Researcher: The target is a DUF1508 domain-containing protein from Pseudomonas.

Target sequence: MKAHYEIHESKNGEMRFQLKDPKGMVILSSTVYTSRASCGKGIESCREHSPFDRFYSRSETGEHSFSLRSSNNRIIGHGGKQATANDRDAVISAVKKYAPTAQIVNYSEEGEGKCKAT

Starting minibinder: MNFSEKQLSIIIDILDDPHSIVATLISEEELKNEKDKEYYDMLKFIAHQITKMVKKAEKAKEEIQNQ

The predicted pose of the binder on its target:
């Protein structure tokens, strides 16, 4: 399957997205958004900022993780939580590779299990 | 709701920034080894209240667009 974004709604109506690699593994989990529209803007911000290493912050305490931030220093998403820094950096490399062009998959109304071009 | 479609869009835009601040703070707490539960719960409450206001404004916009 192709790398893609999934939009999820919580029971409180809050929206989040996840970026999944071609194996279906989550490589980035977003912050919370108020609406589907703002979540979509968050995905566009992820596409725009994800290619550039300067927007990533790496944590070396405990498990190795990272956050991805926009140019205004707000968190777009986070990931990693790996046993080694090398494994965390591999997840960052996957985000850089897939985030800019991955399509959004909507499981509710626009095609179950199919990617949509955006 | 007595606001215009343009006024509702402005209200939603205004709410987006404080929500983004709170969402960043929530994510920062989630990344910690040991989070401050009371602070974290308050941040999530604030984010939820902002979400409710945005959804109310979006619903009002939809009603105008369907007239």
């Amino acid at each position: 399957m192709k790398a893609h974004y999934e939009i999820h709604e919580s029971k409180n109506g809050e929206m989040r997205f996840q970026l999944k690699d071609p194996k279906g593994m989550v490589i980035l989990s977003s912050t919370v958004y108020t609406s589907r529209a703002s979540c979509g803007k968050g995905i566009e911000s992820c596409r725009e900022h994800s290619p550039f290493d300067r927007f990533y912050s790496r944590s070396e305490t405990g498990e190795h993780s990272f956050s991805l931030r926009s140019s205004n220093n707000r968190i777009i998403g986070h990931g990693g939580k790996q046993a080694t820094a090398n494994d965390r950096d591999a997840v960052i490399s996957a985000v850089k590779k897939y985030a800019p062009t991955a399509q959004i998959v909507n499981y509710s109304e626009e095609g179950e299990g199919k990617c949509k071009a955006t | 709701m007595n606001f215009s479609e343009k006024q509702l869009s402005i209200i939603i835009d205004i709410l987006d920034d404080p929500h983004s601040i709170v969402a960043t703070l929530i994510s920062e707490e989630e990344l910690k080894n040991e989070k401050d539960k009371e602070y974290y719960d308050m941040l999530k409450f604030i984010a939820h209240q902002i979400t409710k206001m945005v959804k109310k404004a979006e619903k009002a916009k939809e009603e105008i667009q369907n007239q």

Modeller: All structures and binding effects here are computed, not measured.

Researcher: What does the first trial, A57->T in the binder's second helix, do?

Modeller: It is expected to enhance affinity and becomes the running best. Neither side chain makes lasting target contact, so any effect is probably indirect. Elsewhere, target T34 gains a hydrogen bond from binder D16 and loses contact with binder T51.

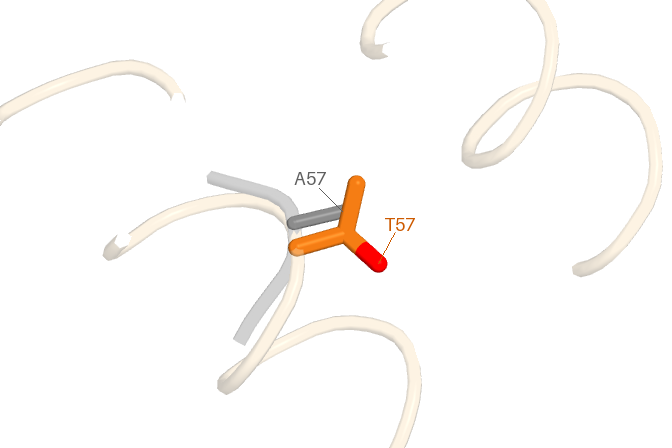
A57->T, with the old side chain gray and the new one orange; target residues, blue in close-ups, are too distant to appear. In every panel, a dashed line is a polar contact in that particular model; the text follows the consensus of the predictions, so the two can differ.

Researcher: And D17->P, in the first helix?

Modeller: That is expected to reduce affinity, so D17 stays. Aspartate forms a salt bridge and a backbone hydrogen bond with target R74, whereas uncharged proline only grazes it. Binder D16 also loses its bond to target T34, though binder T51 regains contact there.

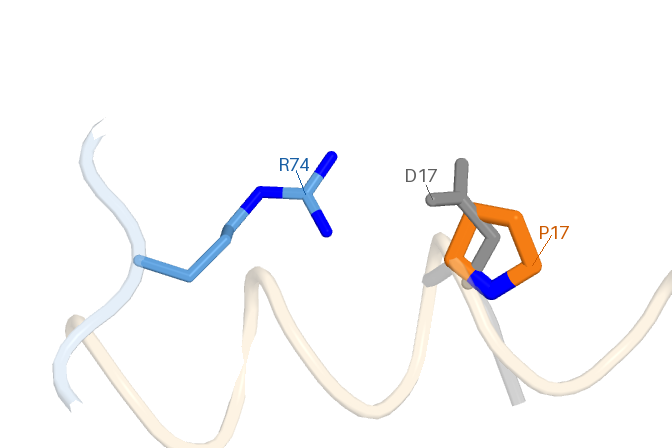
D17->P beside target R74.

Researcher: What about D16->L with E58->F, one in each helix?

Modeller: Expected affinity falls sharply, and both are dropped. Binder D16 hydrogen-bonds to target T34, while binder E58 brushes target S35. The variant cannot be placed reliably, so losing that bond is only a possible cause.

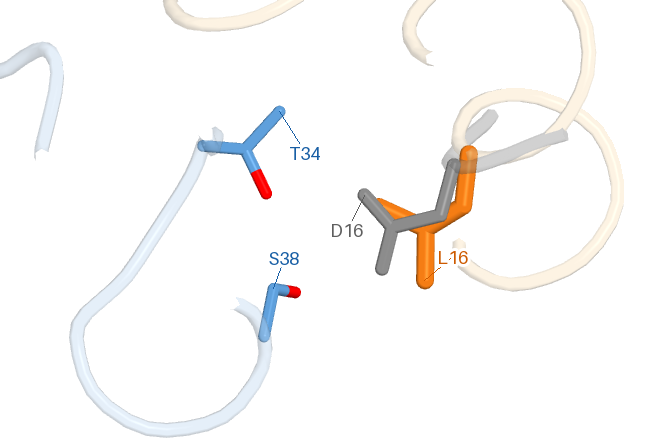
D16->L near target T34 and S38.

Researcher: How does S20->G in the first helix fare?

Modeller: The swap is expected to reduce affinity and is set aside. Serine hydrogen-bonds to target R74, but glycine hardly reaches it. The missing hydroxyl probably matters, and glycine may also loosen the helix.

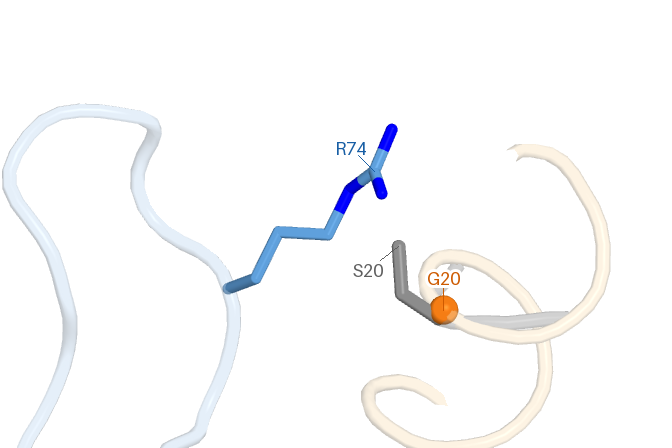
S20->G beside target R74.

Researcher: And N33->K, in the binder's loop?

Modeller: Affinity is expected to drop, so N33 remains. Asparagine rests against target T61, a contact that the longer, charged lysine does not maintain. That loss may explain the result.

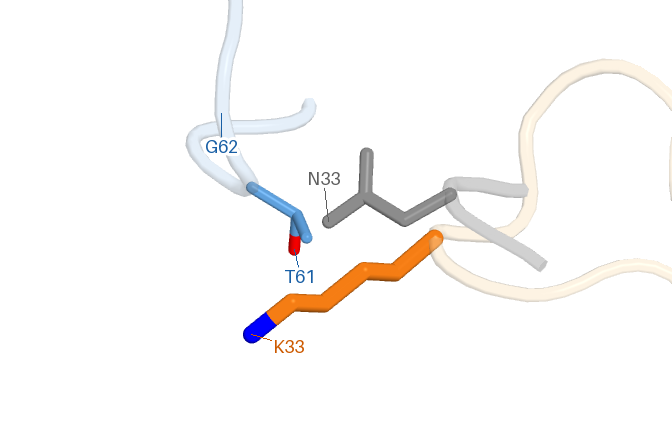
N33->K near target T61 and G62.

Researcher: Suppose N33->A comes with A47->F in the second helix?

Modeller: Together they are expected to reduce affinity greatly, and neither is kept. Originally, binder N33 meets target T61 and binder A47 skims target E14. The new complex is too uncertain to show whether the shortened loop residue or the bulky ring is responsible.

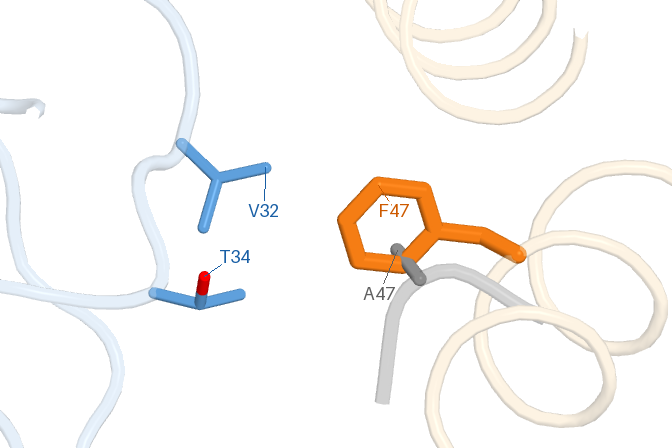
A47->F near target V32 and T34.

Researcher: What happens with S27->K in the first helix plus E58->R?

Modeller: A large reduction in affinity is expected, leaving the running best unchanged. Binder S27 lies against target I75, and binder E58 is at the fringe of target S35. No dependable arrangement emerges for the variant. Added positive charge might be unwelcome near the target's arginines, but that is conjecture.

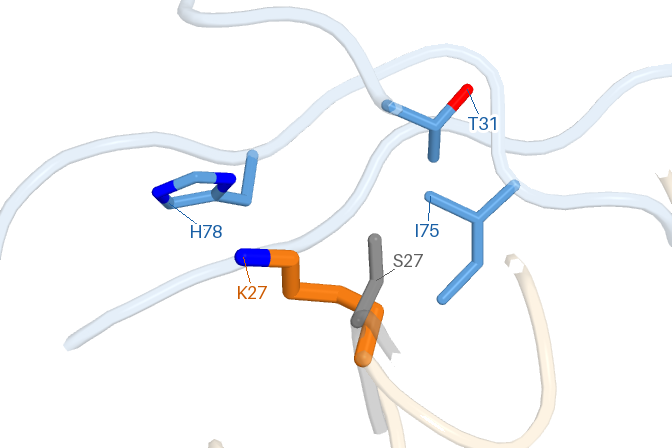
S27->K near target T31, I75 and H78.

Researcher: And S27->V alone?

Modeller: This swap is expected to enhance affinity, and it joins the running best. Serine touches target I75, while valine also reaches target T31 and H78. A compact, branched hydrophobic group seems to fill this patch better than a small polar one.

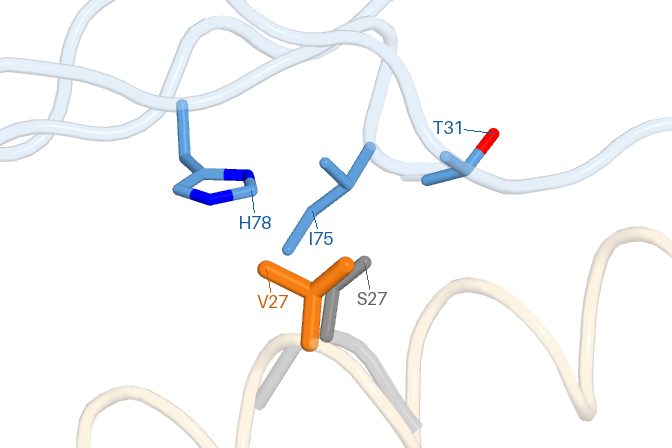
S27->V beside target T31, I75 and H78.

Researcher: What about P18->M in the first helix with T51->F in the second?

Modeller: The pair is expected to enhance affinity, and both carry forward. Binder position 18 has no persistent target contact either way. At 51, threonine meets target E14, whereas phenylalanine spreads across target G13, E14 and T34. Meanwhile, binder H48 leaves target N12, and hydrogen bonds involving backbone disappear between binder D17 and target R74, and binder K55 and target G13. The ring may compensate, but removing proline could also help the helix.

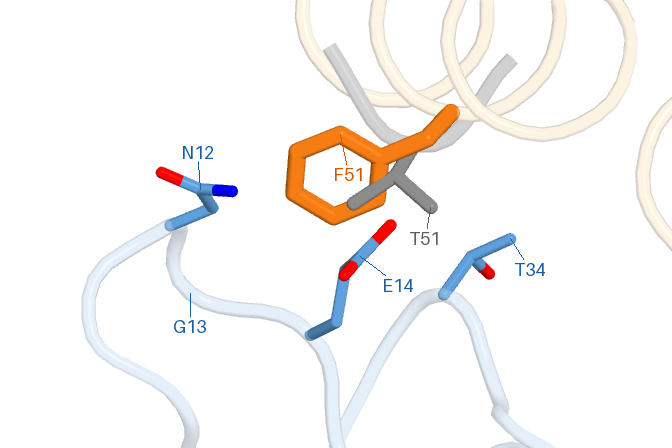
T51->F beside target N12, G13, E14 and T34.

Researcher: And D17->Y with K55->Y in the second helix?

Modeller: Expected affinity is much lower, so neither stays. Binder Y17 replaces the salt bridge to target R74 with a hydrogen bond. Binder Y55 loses lysine's bond to the target T34 backbone and finds no stable substitute. Binder H48 gains contacts with target N12 and E14, apparently too little to offset these losses.

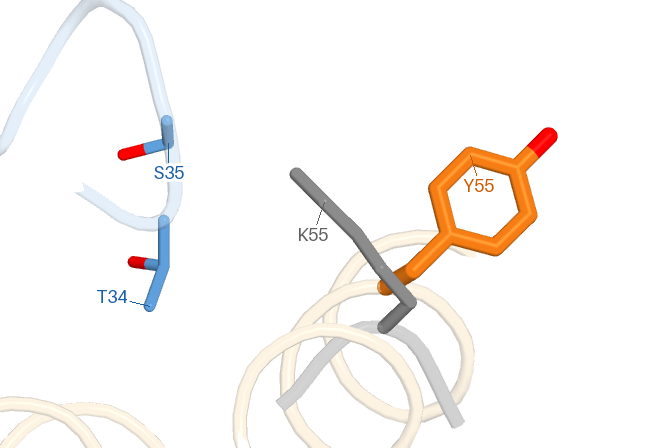
K55->Y near target T34 and S35.

Researcher: What does F51->S do?

Modeller: It is expected to reduce affinity, and phenylalanine is retained. The ring covers target G13, E14 and T34, while serine just brushes the latter two. Binder K55 also loses its bond to target T34. This suggests that a broad side chain is useful here.

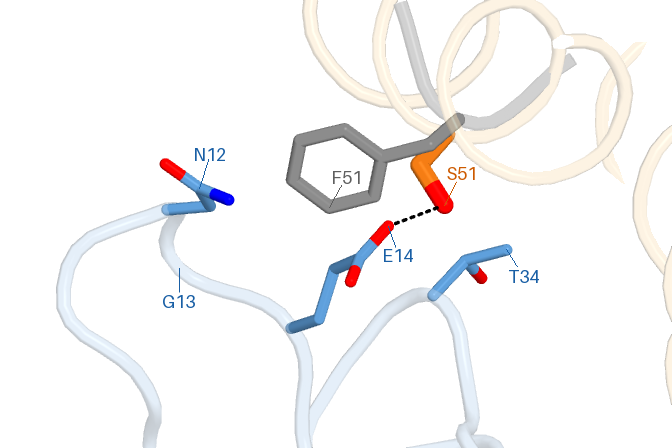
F51->S beside target N12, G13, E14 and T34.

Researcher: And E58->M?

Modeller: Affinity is expected to stay about level, so the running best keeps E58. Methionine settles against target S35, which glutamate scarcely reaches. Extra nonpolar contact with this small polar residue seems to offer little.

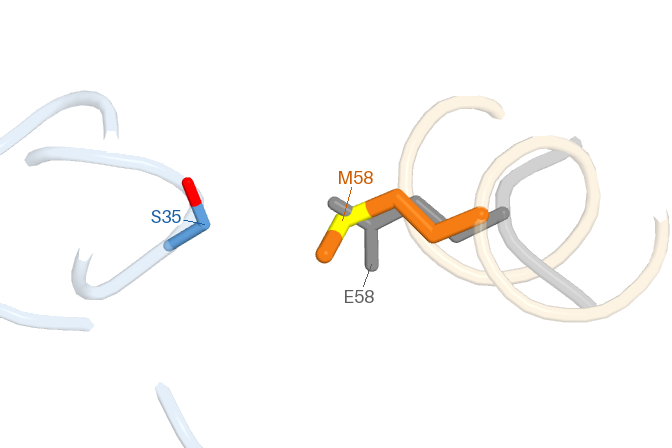
E58->M beside target S35.

Researcher: How about D16->R with E28->W, both in the first helix?

Modeller: They are expected to reduce affinity severely and are discarded. They remove the acids behind a hydrogen bond to target T34 and a salt bridge to target R69. Either loss could matter, but the variant's placement is too uncertain to tell.

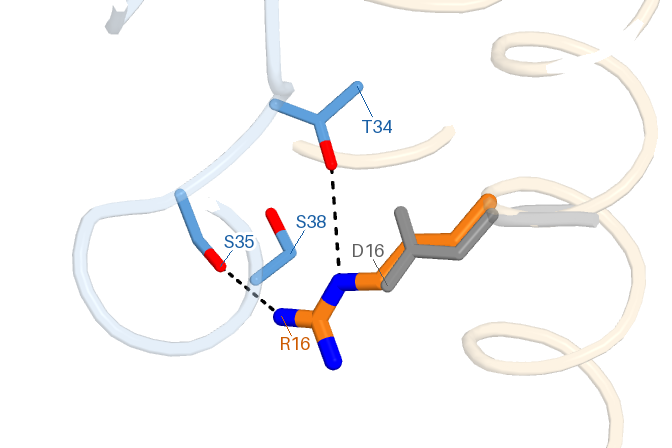
D16->R near target T34, S35 and S38.

Researcher: And V27->P?

Modeller: A steep fall in affinity is expected, so valine stays. Proline loses valine's hold on target I75 and H78. Binder H19 and A23 also part from target Y33 and T31, respectively. Binder E28 trades its salt bridge to target R69 for contact with target H78, and binder E29 meets target K81. Such widespread change suggests that proline distorts the helix.

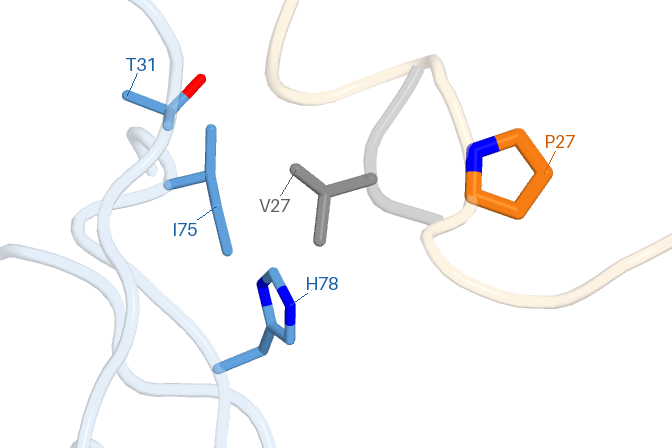
V27->P near target T31, I75 and H78.

Researcher: What comes of D17->L with E58->K?

Modeller: This combination is expected to reduce affinity and is not adopted. Leucine gives up the salt bridge and only skims target R74. Binder K58 gains a hydrogen bond to target S35, but binder K55 loses its bond to target T34. The lost charge pair is a plausible cause, though these swaps are not separated.

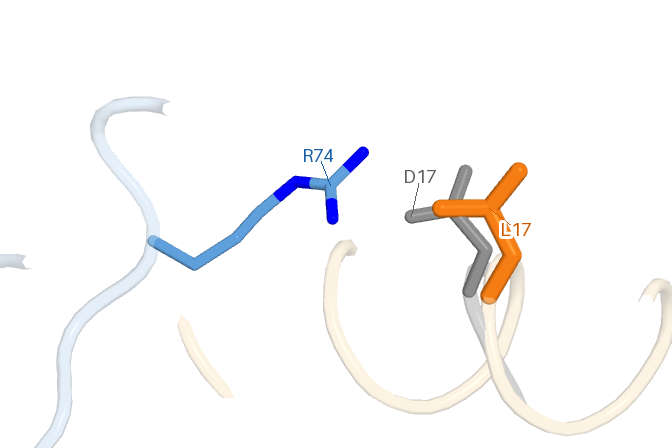
D17->L beside target R74.

Researcher: And A23->M in the first helix with V54->A in the second?

Modeller: Affinity is expected to suffer greatly, so both are left behind. Binder A23 sits against target T31, whereas methionine meets target V32 instead. Binder position 54 still touches target T34, and binder E28 gains packing against target R69. Crowding at 23 or thinner coverage at 54 is possible, but the contacts do not explain so large a loss.

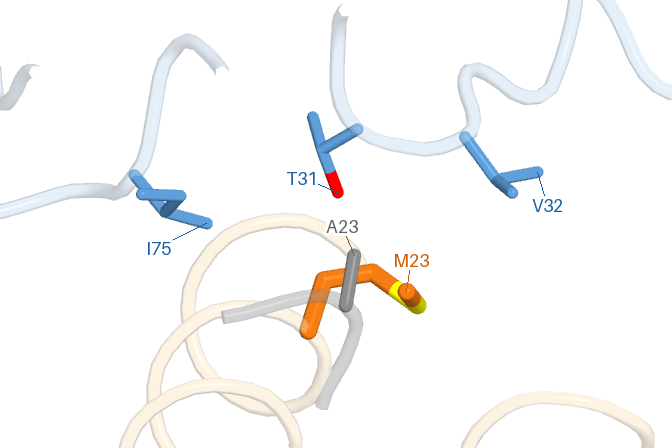
A23->M near target T31, V32 and I75.

Researcher: What about L31->F in the first helix with F51->H?

Modeller: The swaps are expected to reduce affinity substantially, and the running best stands. Binder F31 touches target H78 as leucine does, but binder V27 loses that contact and binder A23 leaves target T31. Binder H51 keeps target E14 and T34, exchanging contact with target G13 for a hydrogen bond to the target N12 backbone. Binder D13 gains a salt bridge to target K41. These polar gains apparently cannot replace the lost packing, whichever swap is responsible.

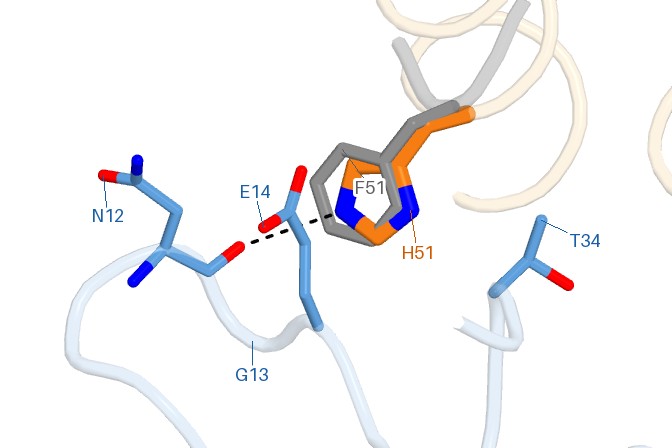
F51->H beside target N12, G13, E14 and T34.

Researcher: Which design is best overall?

Modeller: The one carrying A57->T, S27->V, P18->M and T51->F. Its predicted affinity is far better than the start's, and its interface is modelled with confidence.

Final sequence: MNFSEKQLSIIIDILDDMHSIVATLIVEEELKNEKDKEYYDMLKFIAHQIFKMVKKTEKAKEEIQNQ

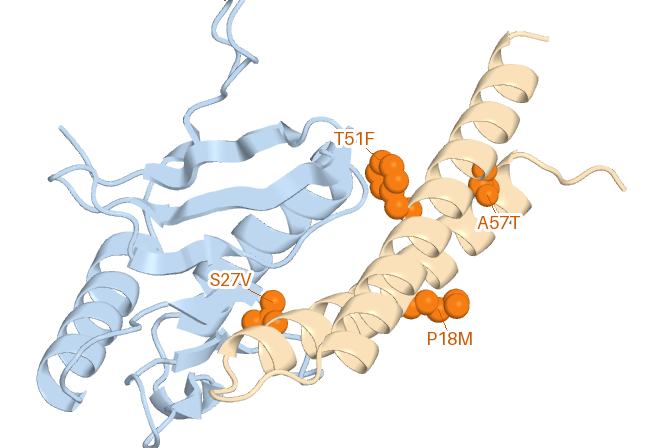
The final complex, with the target pale blue, the binder pale orange and side chains that differ from the start as orange spheres.

Researcher: What does this target want from a binder?

Modeller: The predictions favor an acid at binder position 17 and a hydroxyl at 20, both engaging target R74. They favor compact, hydrophobic valine at 27 against target I75 and H78, and a broad nonpolar ring at 51 over target G13, E14 and T34.

Other binder contacts look worth preserving, though no single swap isolates them. D16 and K55 hydrogen-bond to target T34, and E28 pairs with target R69. Small A23 fits against target T31, L31 against target H78, and V54 against target T34. Binder H19, I21 and T24, never varied, meet target V32 to T34, R74 and I75, respectively.

The predictions argue against proline at binder positions 17 or 27, glycine at 20, lysine at 33 and serine at 51. Combinations that replace the acids at 16, 17 or 28 also fare poorly, and added nonpolar contact at 58 brings no expected gain.